# A nanobody interface with an HPr-like phosphotransfer protein

The target was an HPr-like phosphotransferase system protein from Bacillaceae: MKKHMTFTLRNRISAATLMALSHRLKEEKRDVTFTLEQTSINADDTLSLISFFLVAPMNSTISLTCDEEDAEQVLYYVTQTILEENRPMANTSA

The starting binder was a nanobody, numbered sequentially here: QVQLVETGGGLVQPGGSLRLSCTASGFTFSSSWMTWYRQAPGKQRELVAVINSSGSRTNYTDSVRGRFTISRDNTKNMVYLQMNSLKPEDTAVYYCNVFGGKSWGQGTQVTVSS

Predicted complex (target, then binder):
């Protein structure tokens, strides 16, 4: 069975972060797909993953799909990487 | 059925320019992200440029950044690649596709040689 997750893109995600995520998922053989509109890419294709997050418009809703058996670990990785950088910037103006 | 027709290739000197065109059909073009790939002899096909559905955001492989520009016209179902400051290393067959797509056209040959 597949597990689905969505999030809204609020910030640019660095290429270094996406490369690290891509390499980790590939090493652990976890099949993760990102989808927006008619476009789907597999996270183990590093250049495609970087391009996907660079060309997606701000405030787009992005879907993530993975095998249910991987869902807990995949969610952990994505939370620690993509979602961490995707946080809205703190209001630092005085 | 996805159909992709690439045109505009040719022989050009180093430092020259070419504009490639791609006519696409068989899918909802205006909601699809489009790409240019290229394949040099003896090498794997590589992503060159990508453009989102509205054309508002793009990305390029490092070797062409600042020299190539991808664009699109959603009223004509066309995507373009403007190639400036061409180098011999850009010699390849160029293909357009839907981002992540599996159907390919014949491509258009670009040869950069003195």
């Amino acid at each position: 069975m597949k597990k689905h997750m969505t999030f809204t893109l609020r910030n640019r995600i660095s290429a270094a972060t996406l490369m690290a995520l891509s390499h980790r998922l590939k090493e652990e053989k976890r099949d993760v797909t990102f989808t927006l509109e008619q476009t789907s890419i597999n996270a183990d294709d590093t250049l495609s993953l970087i391009s996907f997050f660079l060309v997606a418009p701000m405030n787009s809703t992005i879907s993530l799909t993975c095998d249910e058996e991987d869902a807990e670990q995949v969610l952990y990785y994505v939370t620690q990487t993509i979602l961490e950088e995707n946080r809205p910037m703190a209001n630092t103006s005085a | 059925q996805v159909q992709l027709v690439e045109t505009g290739g040719g022989l050009v000197q180093p430092g020259g320019s070419l504009r490639l065109s791609c006519t696409a059909s068989g899918f909802t073009f205006s909601s699809s992200w489009m790409t240019w790939y290229r394949q040099a002899p003896g090498k794997q096909r590589e992503l060159v440029a990508v453009i989102n559905s509205s054309g508002s955001r793009t990305n390029y492989t490092d070797s062409v950044r600042g020299r190539f520009t991808i664009s699109r016209d959603n009223t004509k179902n066309m995507v373009y690649l403007q190639m400036n400051s061409l180098k011999p290393e850009d010699t390849a067959v160029y293909y357009c596709n839907v981002f992540g797509g599996k159907s390919w056209g014949q491509g258009t040959q670009v040869t950069v040689s003195s």

The site spanned the target's Leu36–Ile41 strand and turn, a helical face from Ser48 to Val55, and the adjoining loop. Initially, binder Trp33 and Phe99 lay against target Phe52 and its neighbours, while binder Asn52, Arg57 and Asn59 formed hydrogen bonds along the helix. All structures and effects on binding were computed, and none was tested experimentally. Each candidate was compared with the parent sequence, the best design up to that point.

## The central patch around target Phe52

The first candidate combined W33Q, N59Q and F99H and was predicted to bind much more tightly. In CDR1, Gln33 gave up tryptophan's contacts with target Leu36 and Ala56 but gained hydrogen bonds involving the backbone, to Thr39 and Phe52. In CDR3, His99 kept phenylalanine's contacts with target Thr39, Ile41, Ser48 and Phe52 and added a hydrogen bond to the Ser48 backbone. In CDR2, Gln59 lost the bond to target Ser51, while binder Ser31 gained a backbone bond with target Gln38. The new polar pairings may have outweighed the losses, and all three swaps entered the parent sequence.

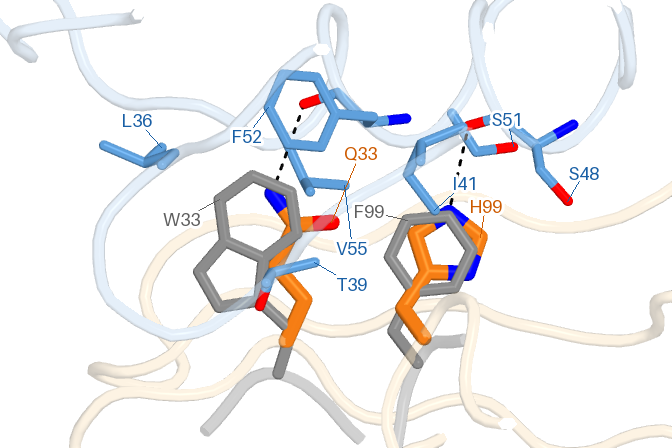
W33Q and F99H near target Thr39, Ser48 and Phe52, with old side chains gray, new ones orange and target residues blue. Here and below, any dashes link polar atoms that lie close in one sampled model; the text follows the consensus of the predictions, so the two can differ.

## The loops surrounding the patch

With S31D, V50I and G100K, predicted affinity fell sharply, and the complex could not be modelled reliably. Binder Ser31 had touched target Glu37 and Gln38, so aspartate may have met charge repulsion. The other swaps added bulk beside target Val55 and Ile41, respectively.

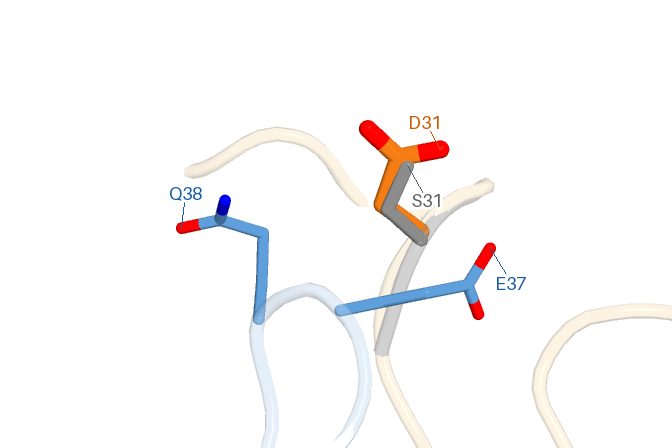
S31D overlaid on the parent pose, beside target Glu37 and Gln38.

T58D with G100M was computed to be strongly unfavorable and gave no dependable binding geometry. Binder Thr58 had only grazed target Val55, and Gly100 had grazed Ser40 and Ile41. These faint contacts did not explain the loss, although glycine may have permitted a necessary CDR3 conformation.

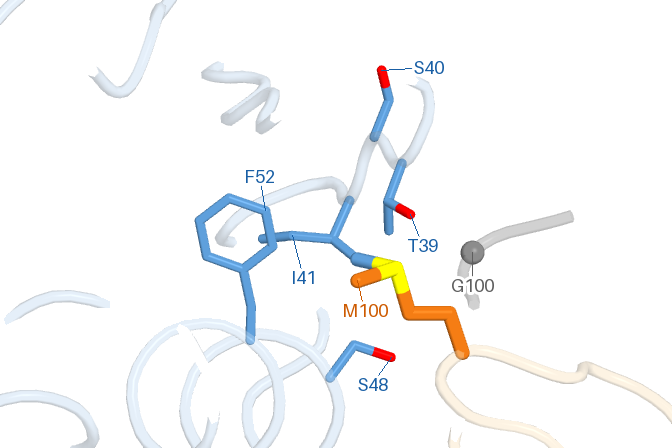
G100M near target Ser40, Ile41 and Phe52.

Q33V and T58K were together expected to reduce affinity greatly, leaving the binder's placement uncertain. Short, branched valine could not reproduce glutamine's side-chain hydrogen bonding and may have underfilled the space by target Phe52, though Lys58 could also have contributed.

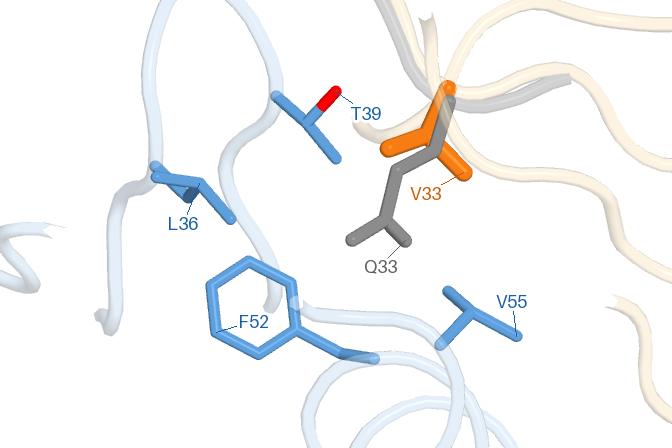
Q33V overlaid on the parent pose, near target Thr39, Phe52 and Val55.

A candidate carrying S31R, S53V and R57H was predicted to bind far more weakly, with no reliable arrangement. Valine lacked the hydroxyl with which binder Ser53 had bonded to target Glu37. Histidine may have been too short to reach the target Leu54 backbone as binder Arg57 had.

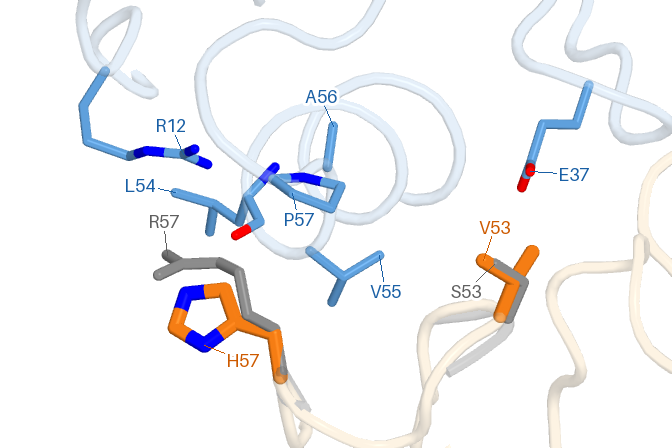
R57H and S53V overlaid on the parent pose, near target Arg12, Glu37 and Leu54.

Predicted affinity dropped steeply with S53Y and H99R, and the docking was unresolved. These swaps replaced the binder's hydrogen-bond partners for target Glu37 and Ser48. Long, charged arginine plausibly fitted less well than a compact ring between target Ile41 and Phe52.

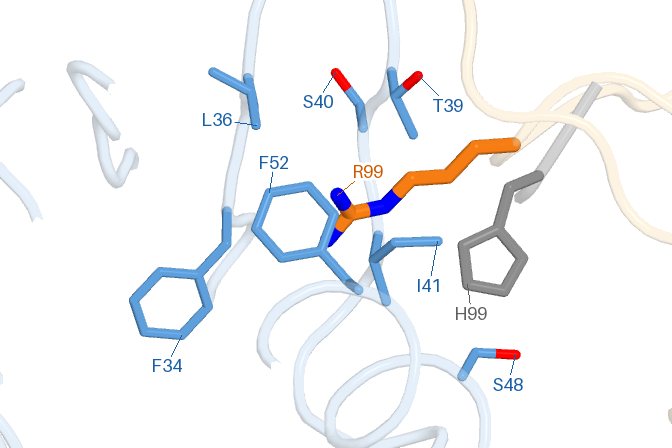
H99R overlaid on the parent pose, among target Ile41, Ser48 and Phe52.

The combination of S31Y, Q33M and R57Q was computed to be highly unfavorable and yielded no trustworthy complex. It put a bulky ring beside target Gln38, removed the amide facing Phe52, and shortened the side chain reaching Leu54. Any of these could have been responsible.

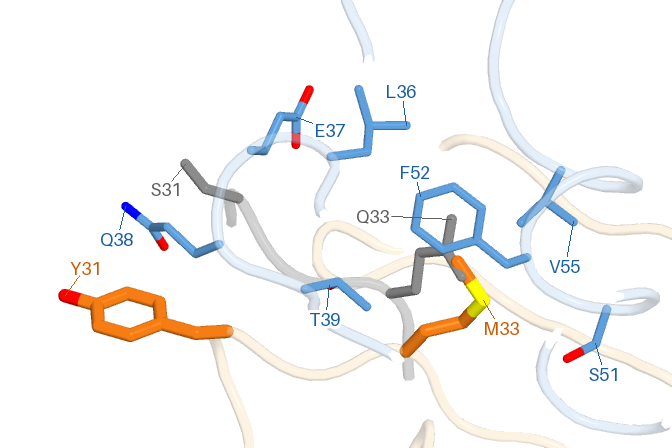
Q33M and S31Y near target Glu37, Gln38, Thr39 and Phe52.

## The hydrophobic surface and the Glu37–Gln38 turn

Q33F, paired with the reversion Q59N, was predicted to bind more tightly. Binder Phe33 lost the hydrogen bond to target Phe52 but kept the backbone bond to Thr39 and recovered the contacts with Leu36 and Ala56. Binder Asn59 only skimmed the helix, where glutamine had rested against target Leu54. Fuller coverage of the hydrophobic surface was the likelier source of the gain, and both swaps were carried forward.

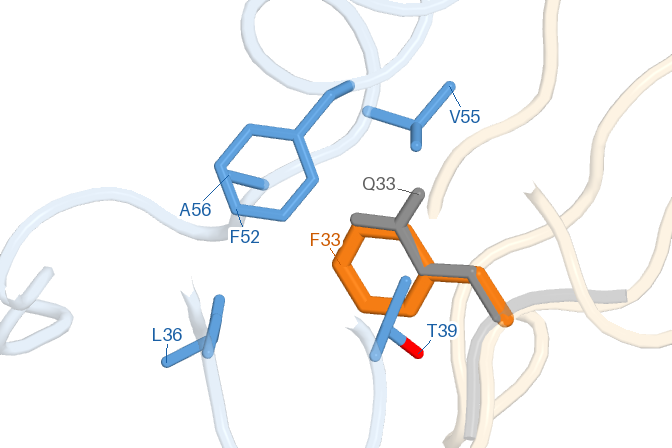
Q33F among target Leu36, Thr39, Phe52, Val55 and Ala56.

S31R with S53F was expected to reduce affinity substantially, and no binding mode emerged with confidence. Arginine might have complemented target Glu37, but phenylalanine removed the hydroxyl that had bonded to that residue and introduced considerable bulk.

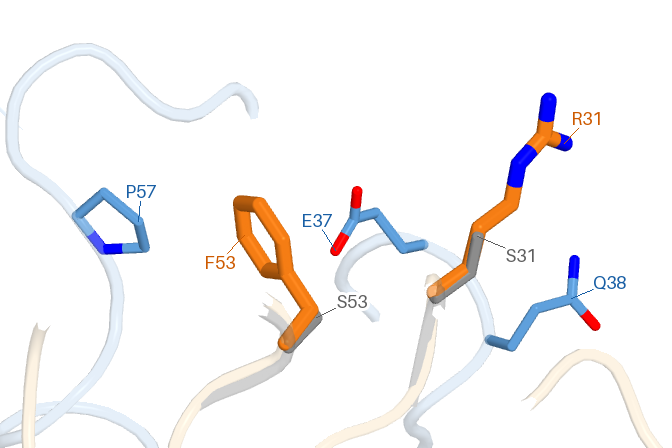
S31R and S53F overlaid on the parent pose, near target Glu37, Gln38 and Pro57.

For S31G with R57L, predicted affinity fell markedly. Binder Gly31 preserved the backbone bond with target Gln38 but lost its other contact there. Leu57 still touched target Val55 but could not hydrogen-bond to the Leu54 backbone. Removing the positive charge near target Arg12 apparently did not compensate.

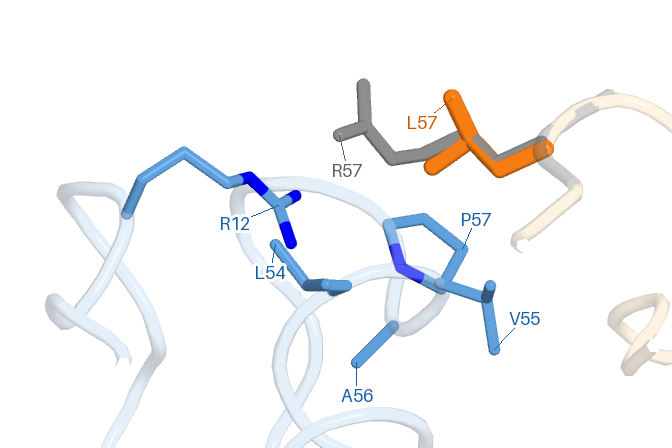
R57L near target Arg12, Leu54 and Val55.

The CDR1 swaps S31K and S32T were computed to be favorable. Binder Lys31 retained the backbone bond with target Gln38 and added a salt bridge to Glu37, while binder Thr28 gained a hydrogen bond to Gln38. Thr32, like serine, hardly met the target, so charge pairing was the more plausible explanation. Both swaps joined the parent sequence.

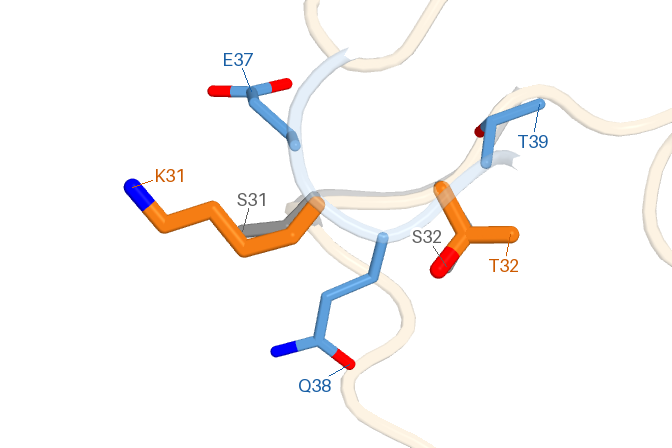
S31K and S32T beside target Glu37, Gln38 and Thr39.

The candidate with K31R, F33L and R57F was predicted to bind much more weakly and could not be positioned reliably. Although binder position 31 stayed positive, leucine offered less surface to the target's hydrophobic patch, and phenylalanine could not supply arginine's bond to target Leu54.

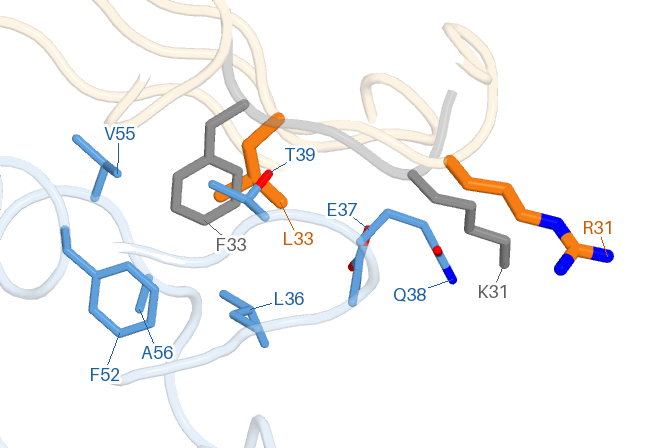
F33L and K31R near target Leu36, Glu37, Phe52 and Val55.

T32P with G100D was expected to reduce affinity severely. Both positions lost their faint hold on the target, and the binder shifted, bringing its framework Tyr37 against target Leu47. The Lys31 salt bridge and Thr28 hydrogen bond disappeared. Adding proline and removing glycine may have distorted the loops.

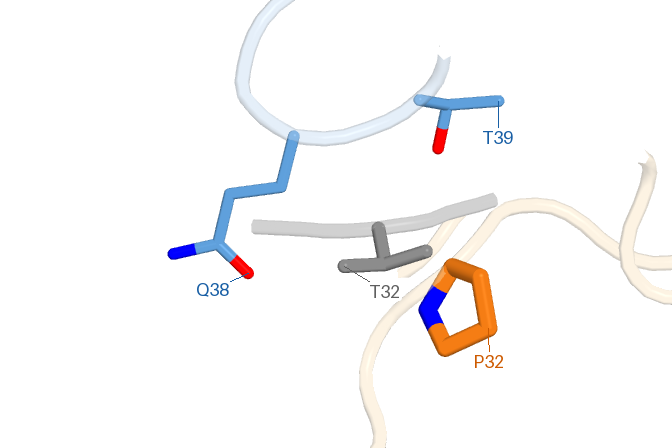
T32P near target Gln38 and Thr39.

## CDR2 and the end of the helix

Predicted affinity fell with V50T, S53Y and N59Y. Binder Thr50 still met target Val55, and Tyr59 made fuller contact with Ser51 and Leu54. Binder Tyr53 lay against target Leu36, Glu37 and Pro57 but lost serine's hydrogen bond to Glu37. The added contact seemingly did not offset that loss or the greater polarity beside Val55.

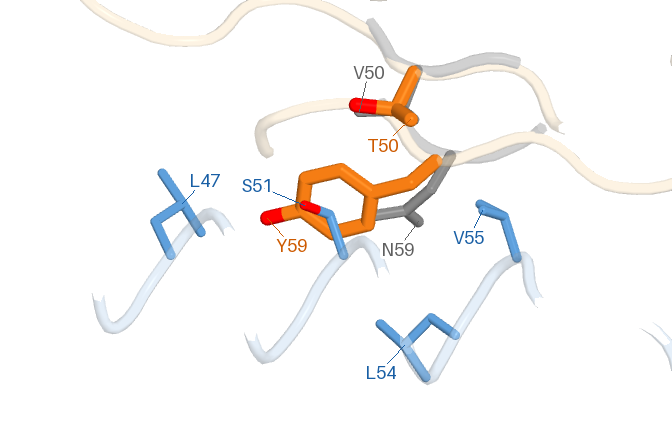
N59Y and V50T near target Ser51, Leu54 and Val55.

T32Q and R57I were jointly computed to be very unfavorable. Binder Gln32 gained a hydrogen bond to the target Gln38 backbone, but the Thr28 bond and Lys31 salt bridge were lost. Ile57, like leucine earlier, retained contact with target Val55 without bonding to Leu54.

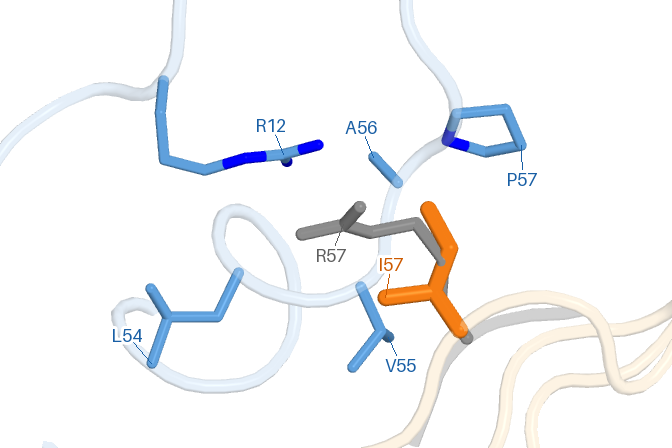
R57I near target Arg12, Leu54 and Val55.

A candidate bearing S53D and R57S was predicted to bind far more weakly, with no credible docking. Aspartate would have placed a negative charge beside target Glu37, and serine was probably too short to replace arginine's contacts with target Leu54 and Val55.

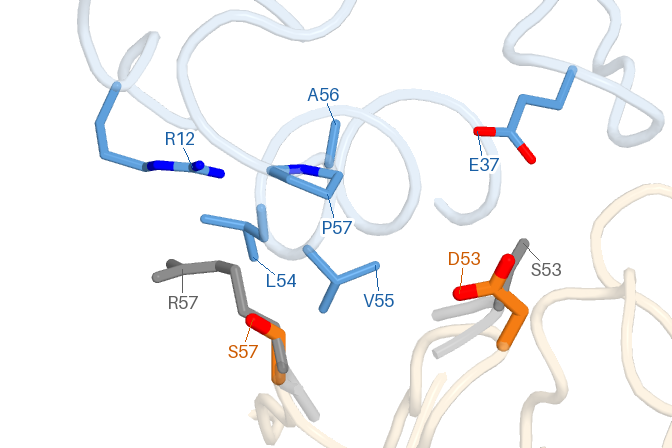
R57S and S53D overlaid on the parent pose, near target Glu37, Leu54 and Val55.

## What the target asks of a binder

The best design overall carried S31K, S32T, W33F and F99H: QVQLVETGGGLVQPGGSLRLSCTASGFTFSKTFMTWYRQAPGKQRELVAVINSSGSRTNYTDSVRGRFTISRDNTKNMVYLQMNSLKPEDTAVYYCNVHGGKSWGQGTQVTVSS

It was predicted to bind much more tightly than the starting nanobody, through a confidently modelled interface.

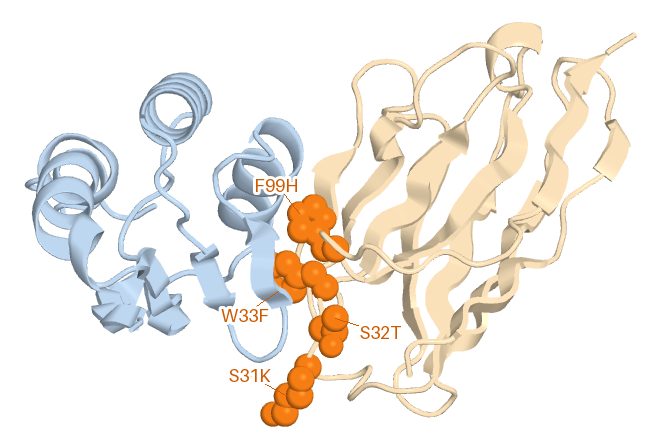
The final complex, with the target pale blue, the binder pale orange and side chains that differ from the start shown as orange spheres.

The predictions favored a hydrophobic centre ringed by polar contacts. At the centre, binder Phe33 covered target Leu36, Phe52, Val55 and Ala56, supported by Val50, while the compact, polar ring of His99 sat against Ile41 and Phe52 and bonded to Ser48. The target's Glu37–Gln38 turn suited lysine at binder position 31 and small hydroxyl side chains at 28 and 53. At the helix end, binder Asn52 and Arg57 supplied hydrogen bonds to the backbone of target Val55 and Leu54.

The predictions disfavored candidates with acidic residues near target Glu37, aliphatic residues at binder position 33, arginine at 31 or 99, or any tested replacement of Ser53, Arg57 or Gly100. Because every swap came with others, these remained patterns rather than isolated effects. They nevertheless favored keeping binder Gly100, the hydroxyl of Ser53 and the long hydrogen-bond donor Arg57, despite the like charge of target Arg12 nearby.